Client: The target is an HMA domain-containing protein from Neisseriaceae.

Target sequence: MPQMLIQVAGMANKTDADRLVAKGETVAGVKMVNANHEDGRVVITHGEGFDVEAFKAALNGEGFSA

Starting binder: SLKKKEEKKRKLKEELEAAQLQLKMLAQQMIDTKREFKKKKKAIKKNGLPPKYAIKLFFEFRRRFNKYFHNFLYTLKEIREVKKELAQ

Predicted complex (target, then binder):
């Protein structure tokens, strides 16, 4: 399964990062998400059905800026 | 075409960078999960709580740690495959 790195703003602490990961792992085609609140990096392990724009929209709905 | 080859190589390098970062993050999560487990186990003993709380904590720890560990092994395998393709 491929990995994708994106930049996301709006994580002030680890709690925000955990919330981002929880939401991101509900998105179709996502196997795993990891997030670093200190530099805004988010890594997505994804498979069939993954659409990065749908993923970003889900994060934006949580108040993040992707 | 040369344009197709260059694009494939660029995408492989991007995937490698993402996978290497994921591996580092997973390694840190395993370390942090062990540290958290030890701290919470110590608090259960200090507060005199029944053994069932330590048992519940252990199963939660095992589930979380195994998730990270399996994904770490998977990510390491992906890194090896991407490096192999880049070397061709």
């Amino acid at each position: 399964m491929p990995q994708m790195l994106i930049q996301v703003a709006g994580m002030a602490n680890k709690t925000d990062a955990d919330r981002l990961v929880a939401k991101g792992e509900t998105v179709a085609g996502v196997k795993m998400v990891n997030a670093n609140h200190e530099d805004g990096r988010v890594v997505i392990t994804h498979g069939e059905g993954f659409d990065v724009e749908a993923f970003k929209a889900a994060l934006n709905g949580e108040g993040f800026s992707a | 075409s040369l344009k197709k080859k260059e694009e494939k190589k660029r995408k492989l390098k991007e995937e490698l960078e993402a996978a290497q970062l994921q591996l580092k993050m997973l390694a840190q999560q395993m370390i942090d999960t062990k540290r958290e487990f030890k701290k919470k186990k110590k608090a259960i003993k200090k507060n005199g709580l029944p053994p069932k709380y330590a048992i519940k904590l252990f199963f939660e720890f095992r589930r979380r740690f195994n998730k990270y560990f399996h994904n770490f092994l998977y990510t390491l395998k992906e890194i090896r495959e991407v490096k192999k393709e880049l070397a061709q």

Consultant: Every structure and every effect on binding discussed here is a computed prediction, not a measurement.

Client: What is the verdict on replacing the binder's Ala19 with Tyr?

Consultant: Unfavourable; predicted binding goes down. Ala19, in the first helix, rests against target Gln3, which the tyrosine hardly reaches. Binder Ala18 also loses target Gln3 and Met4, suggesting that the ring disturbs a close fit. The starting binder remains the reference, the best design so far, on which each mutant is built.

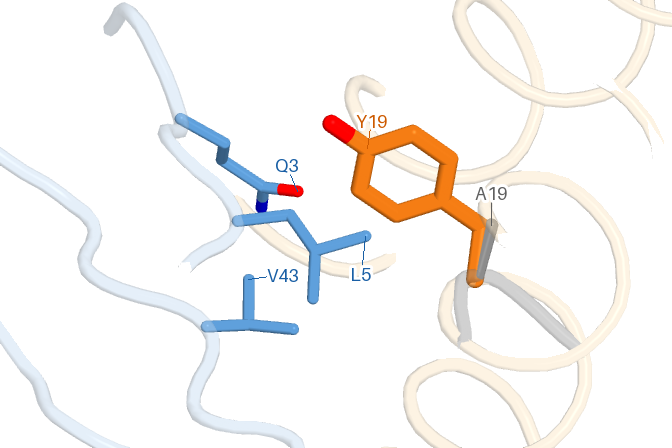
Ala19 to Tyr near target Gln3, Leu5 and Val43, with the old side chain gray, the new one orange and target residues blue. Only one of the repeated predictions is pictured each time, with dashes for its possible hydrogen bonds; the text follows the consensus of the predictions, so the two can differ.

Client: What does Glu15 to Phe do to affinity?

Consultant: Reduces it, by prediction. This first-helix position keeps touching target Pro2 and adds Gln3, but binder Ala19 loses its contact with that glutamine. An aromatic ring may be a poor substitute for an acid beside polar backbone.

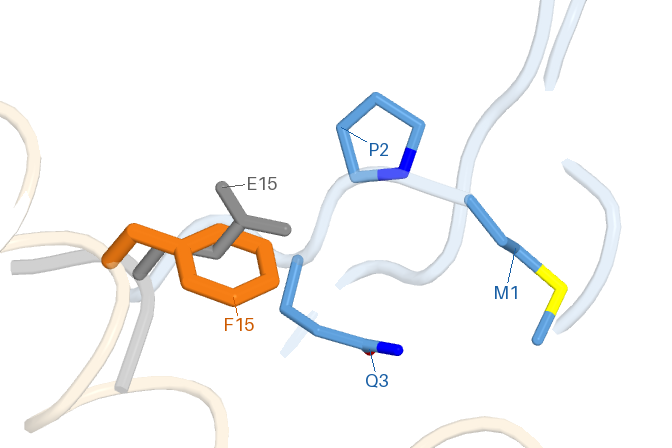
Glu15 to Phe beside target Met1, Pro2 and Gln3.

Client: If the reference acquires Ala18 to Gln, Leu26 to Phe and Asn71 to His, which way does binding move?

Consultant: Sharply downward, the prediction says. In the reference, Ala18 nestles against target Gln3, Met4 and Leu5, while Leu26 and the second helix's Asn71 meet target Met32. The mutant cannot be placed reliably on the target. Every replacement adds bulk, so crowding is plausible, but none can be singled out.

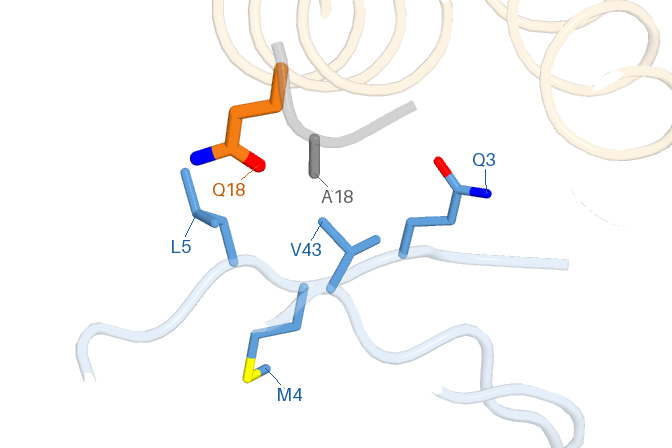
Ala18 to Gln with target Gln3, Met4, Leu5 and Val43.

Client: How would you judge Leu21 to Arg?

Consultant: Very unfavourable; modelled binding falls a long way. Leu21, on the first helix, lies against target Leu5, Arg41 and Val43. Arginine forms a salt bridge with target Asp39, but leaves Leu5 and brings its positive charge close to Arg41. Repulsion and lost hydrophobic contact probably outweigh the bridge.

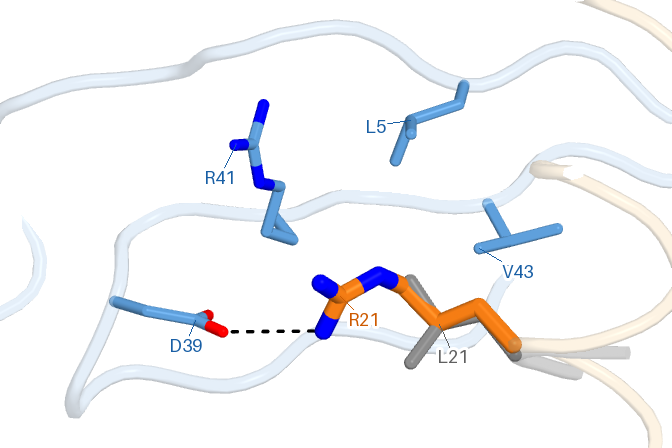
Leu21 to Arg among target Leu5, Asp39, Arg41 and Val43.

Client: How does Ala19 to Gln affect affinity?

Consultant: It lowers predicted affinity. Glutamine still touches target Gln3, but contacts shift along the helix, with binder Met25 trading target Asn36 for Val43. Since tyrosine also loses here, position 19 seems to prefer a small side chain.

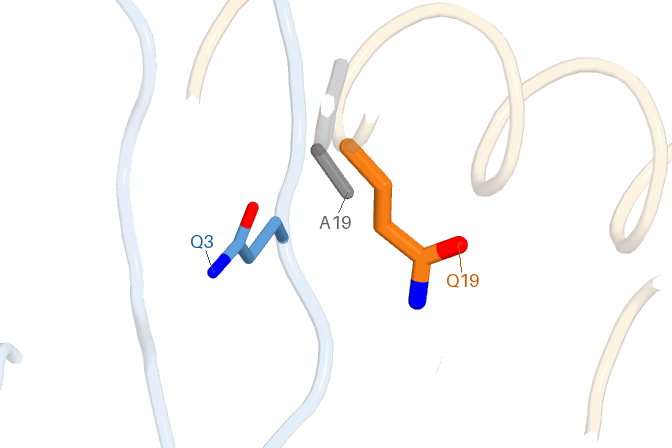
Ala19 to Gln next to target Gln3.

Client: Suppose the reference takes Ala18 to Met, Leu21 to Ala and Glu78 to Ala. Where does binding go?

Consultant: Far downward in the prediction, with no dependable bound arrangement. The mutant enlarges the snug Ala18, trims the leucine covering target Leu5 and Val43, and removes a second-helix side chain that hydrogen-bonds to the backbone of target Met1. Any of these could contribute.

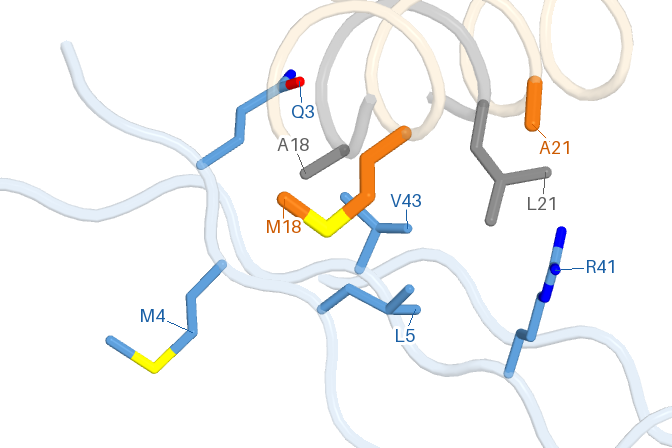
Ala18 to Met and Leu21 to Ala with target Gln3, Met4, Leu5, Arg41 and Val43.

Client: What verdict does Glu15 to Asp get?

Consultant: Favourable; predicted binding goes up. Aspartate keeps the contact with target Pro2 and adds a hydrogen bond to the backbone of target Gln3. The charge is unchanged, so the shorter side chain probably positions the carboxylate better. This mutant becomes the reference.

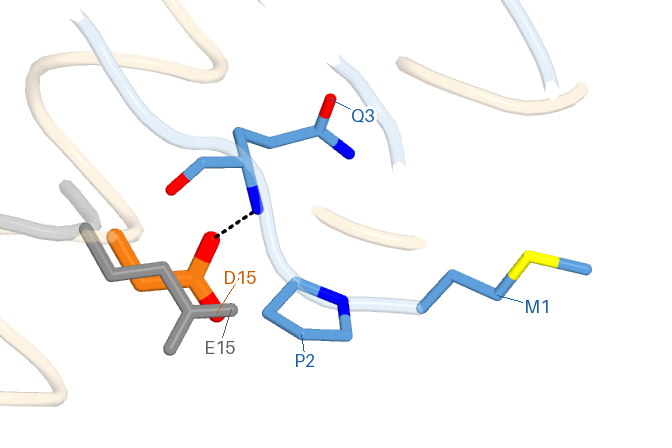
Glu15 to Asp beside target Met1, Pro2 and Gln3.

Client: What do Met25 to Leu, Arg35 to Lys and Tyr74 to Asp do to affinity?

Consultant: They greatly reduce computed affinity. On the first helix, Met25 reaches target Asn34, Arg41 and Val43, whereas leucine retains only Asn34. On the second, Tyr74 holds target Met1 and Lys31, while aspartate finds no lasting partner. Binder position 35 has none either way. Lost packing at 25 and 74 is the likely cause, though their shares are unknown.

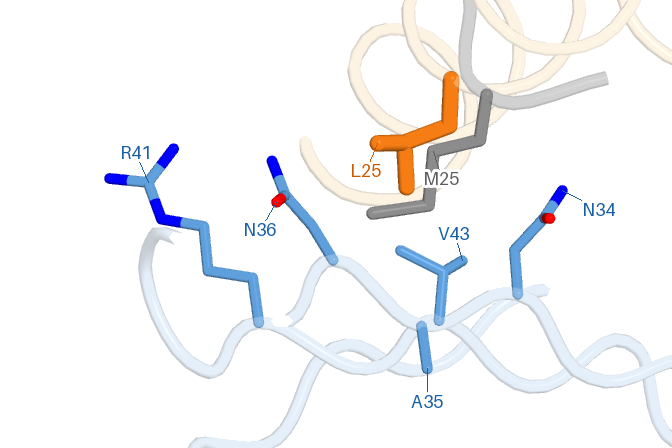
Met25 to Leu with target Asn34, Ala35, Asn36, Arg41 and Val43.

Client: With Ala18 to Leu, Leu21 to Glu and Asp32 to Ala, which direction would binding take?

Consultant: Steeply downward, as modelled, and no trustworthy complex emerges. Binder Asp32 has no stable target contact to lose. Suspicion falls on bulk at 18 or a charge facing target Leu5 and Val43, but this mutant cannot separate them.

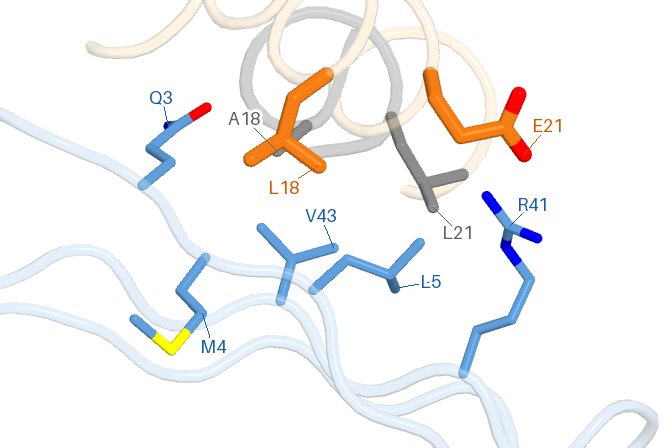
Ala18 to Leu and Leu21 to Glu with target Gln3, Met4, Leu5, Arg41 and Val43.

Client: Your verdict on Leu26 to Ser?

Consultant: Favourable; expected binding rises. This first-helix position exchanges packing against target Met32 for a hydrogen bond to target Asn34, while binder Lys67 and Tyr68 take over at the methionine. The smaller residue may let the second helix settle closer. Although binder Asp15 loses its contacts, Ser26 joins it in the reference.

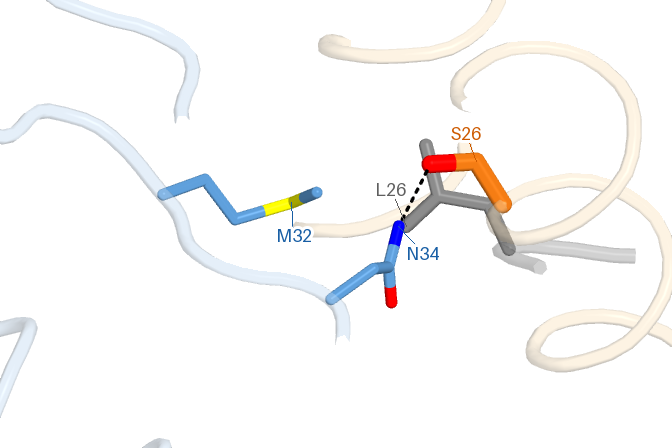
Leu26 to Ser near target Met32 and Asn34.

Client: What happens to affinity with Gln22 to Asn?

Consultant: It is predicted to drop. From the first helix, Gln22 hydrogen-bonds to target Asn34, Thr45 and the backbone of Val43. Asparagine bonds to target Gln3 and Asn34 but, one carbon shorter, apparently cannot maintain the others.

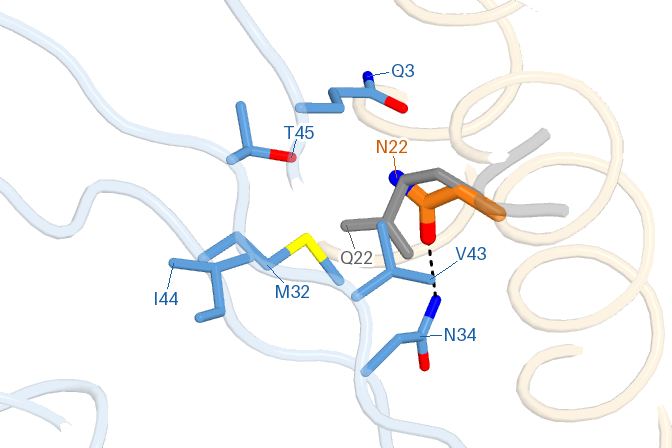
Gln22 to Asn among target Gln3, Asn34, Val43 and Thr45.

Client: If the reference acquires Leu21 to Tyr, where does binding move?

Consultant: Probably nowhere; the prediction is flat. The ring preserves leucine's contacts with target Leu5, Arg41 and Val43, and tyrosine adds hydrogen bonds to target Asn36 and Asp39. Binder Gln22 loses its backbone bond to that valine, perhaps cancelling the gain. The reference keeps leucine.

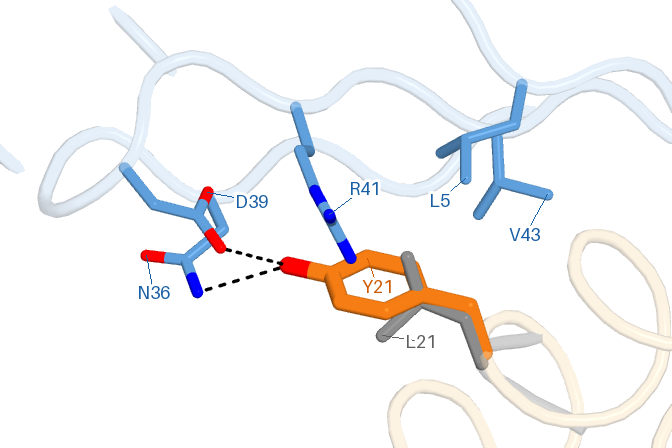
Leu21 to Tyr with target Leu5, Asn36, Asp39, Arg41 and Val43.

Client: How do you rate Leu21 to Tyr, Gln22 to Asn and Glu78 to Arg together?

Consultant: Favourable; computed binding improves. Tyr21 hydrogen-bonds to target Asn36 and Asp39, and Asn22 to target Gln3 and Asn34. Where Glu78 bonds to target Gln3, Arg78 lies against target Met1 and bonds to its backbone. Binder Asp15 regains its contacts, though Ser26 loses its bond. Alone, Tyr21 is neutral and Asn22 harmful, so the gain may come from Arg78 or from the combination. All three enter the reference.

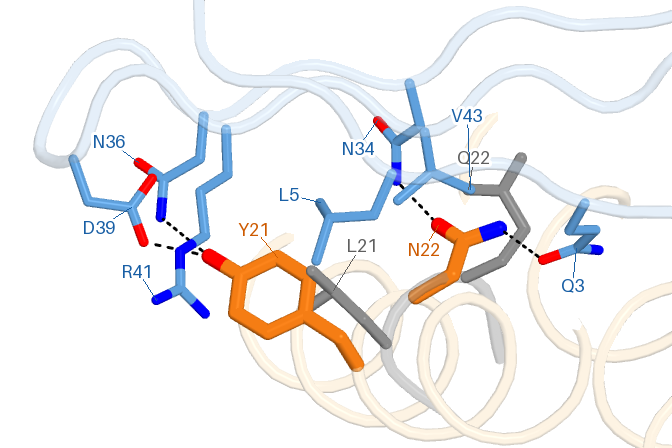
Gln22 to Asn and Leu21 to Tyr with target Gln3, Asn34, Asn36, Asp39 and Arg41.

Client: What do Glu14 to Asp, Lys67 to Gln and Asn71 to His do to affinity?

Consultant: They leave predicted affinity about level. Binder position 14 only grazes target Gln3 either way. Gln67 gives up lysine's salt bridge to target Glu25, while His71 keeps target Asn34 and adds Met32 and Val33, including a backbone hydrogen bond to the latter. Loss and gain may balance, and the reference stands.

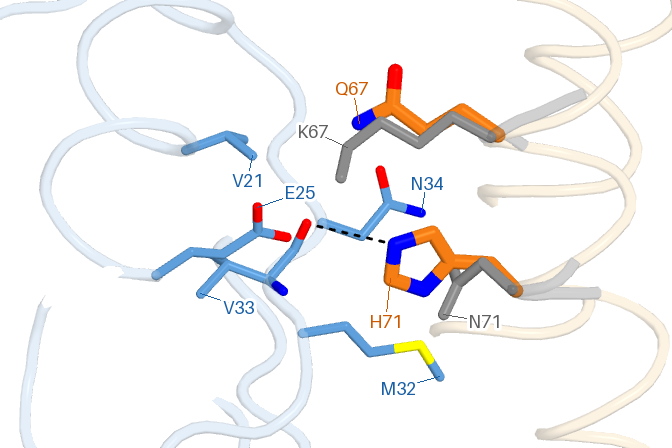
Asn71 to His and Lys67 to Gln with target Val21, Glu25, Met32, Val33 and Asn34.

Client: Which way would Leu76 to Lys move binding?

Consultant: Neither way, according to the prediction. This second-helix position makes no persistent target contact with either side chain, which presumably explains its tolerance. The replacement is not kept.

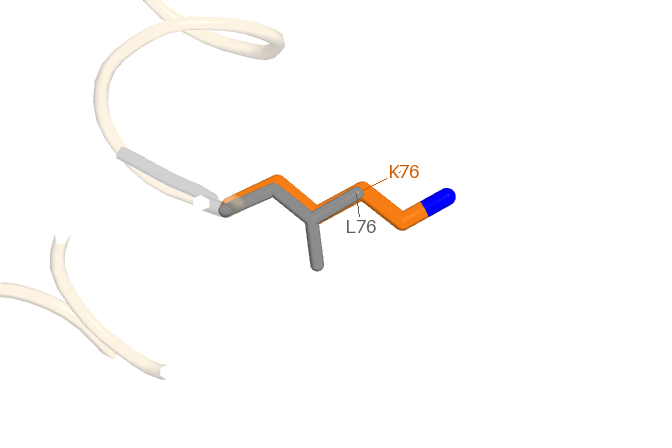
Leu76 to Lys, with no target residue near enough to draw.

Client: And the verdict on the reversal, Ser26 to Leu?

Consultant: Neutral; modelled binding is flat. In this reference serine only brushes target Asn34. Leucine packs against it, while binder Asn71 shifts from there to target Met32. Serine's earlier advantage seems to depend on its neighbours, but it stays.

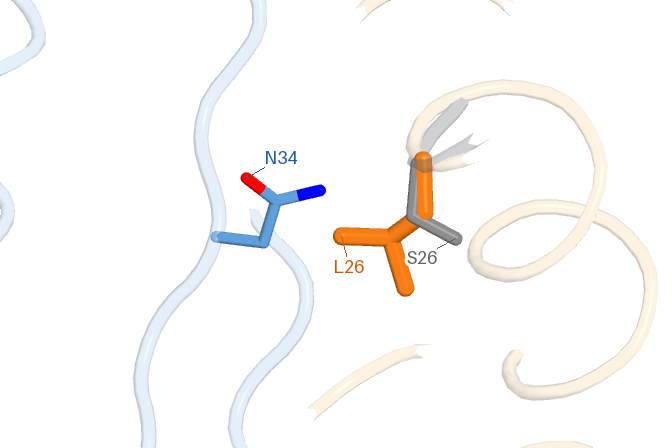
Ser26 to Leu beside target Asn34.

Client: What does Thr75 to His do to affinity?

Consultant: It cuts predicted affinity severely. Thr75, on the second helix, hydrogen-bonds to target Gln3, and with histidine the binder has no convincing placement. The ring is probably too large for the space threonine occupies. As the only replacement, it marks this position as sensitive.

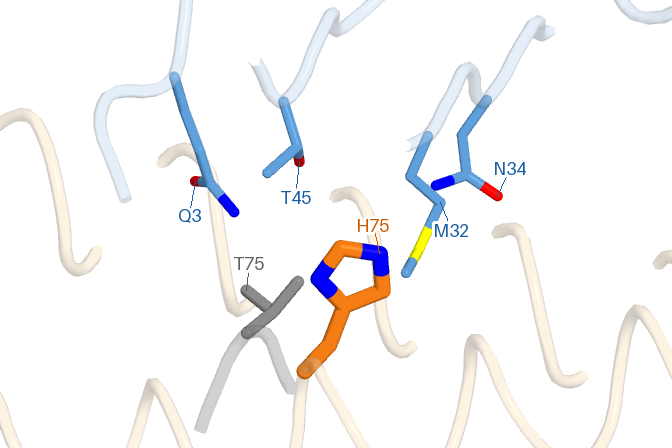
Thr75 to His near target Gln3, Met32, Asn34 and Thr45.

Client: Imagine the reference with Ala18 to Pro, Asn22 to His and Arg64 to His. Where does binding head?

Consultant: A long way down, as computed. Pro18 keeps target Gln3 but loses Met4 and Leu5, and proline may distort the helix. His22 retains asparagine's hydrogen-bond partners. On the second helix, His64 trades arginine's salt bridge with target Asp18 for hydrogen bonds to target Lys14 and Asp18. Proline is a reasonable suspect, but its effect is not isolated.

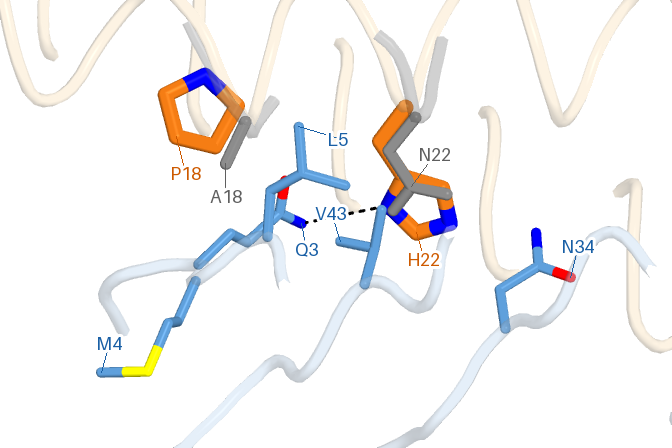
Asn22 to His and Ala18 to Pro with target Gln3, Met4, Leu5, Asn34 and Val43.

Client: What verdict would you give Lys67 to Arg?

Consultant: Neutral; expected binding holds steady. Arginine leans on target Val21 instead of pairing with target Glu25. The Gln67 mutant also loses that salt bridge without a net cost, so it appears dispensable. The reference keeps lysine.

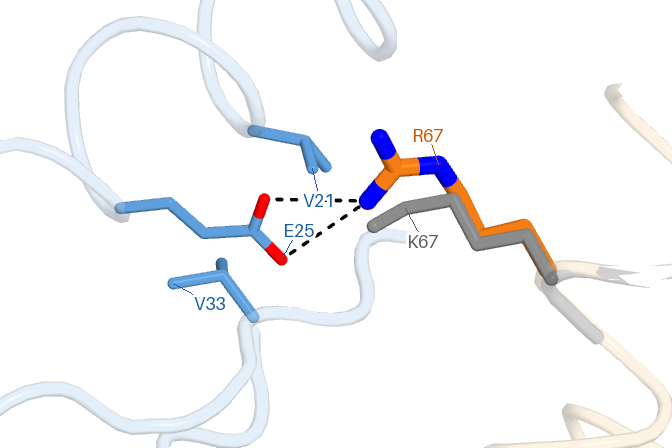
Lys67 to Arg with target Val21, Glu25 and Val33.

Client: Which design comes out best overall?

Consultant: The one carrying Glu15 to Asp, Leu21 to Tyr, Gln22 to Asn, Leu26 to Ser and Glu78 to Arg. It is predicted to bind far better than the starting binder, with a confidently modelled interface.

Its sequence: SLKKKEEKKRKLKEDLEAAQYNLKMSAQQMIDTKREFKKKKKAIKKNGLPPKYAIKLFFEFRRRFNKYFHNFLYTLKRIREVKKELAQ

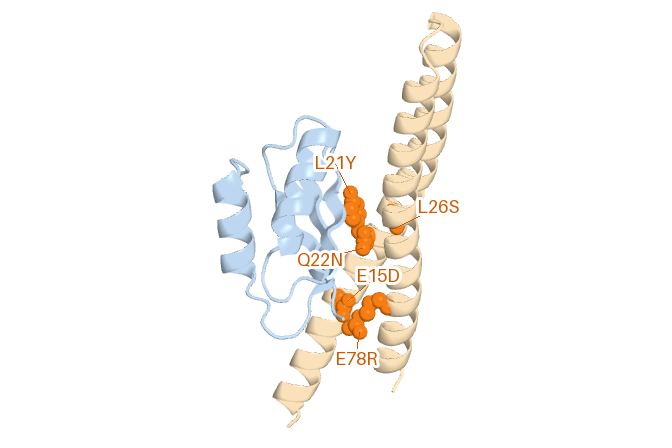
The final complex, with the target pale blue, the binder pale orange and side chains that differ from the start as orange spheres.

Client: So what does this target want from a binder?

Consultant: The predictions favour two helices fitted closely against the target's strands and N-terminus. On the first, they favour a short acid at 15 for the backbone of target Gln3, and alanines at 18 and 19. Position 21 suits leucine or tyrosine beside target Arg41. Position 22 suits an amide bonding to target Asn34, with asparagine succeeding only alongside Tyr21 and Arg78. Binder Met25 and Gln29 also engage that asparagine, while 26 accepts serine or leucine in the final setting.

On the second helix, they favour Tyr74 and Arg78 at target Met1, and the small, polar Thr75 at target Gln3. Binder positions 67 and 76 are more forgiving.

They argue against phenylalanine at 15, bulk at 19, arginine at 21 and histidine at 75. Replacing Ala18 or stripping the packing at 25 and 74 also looks risky, although that evidence comes only from mutants with several replacements.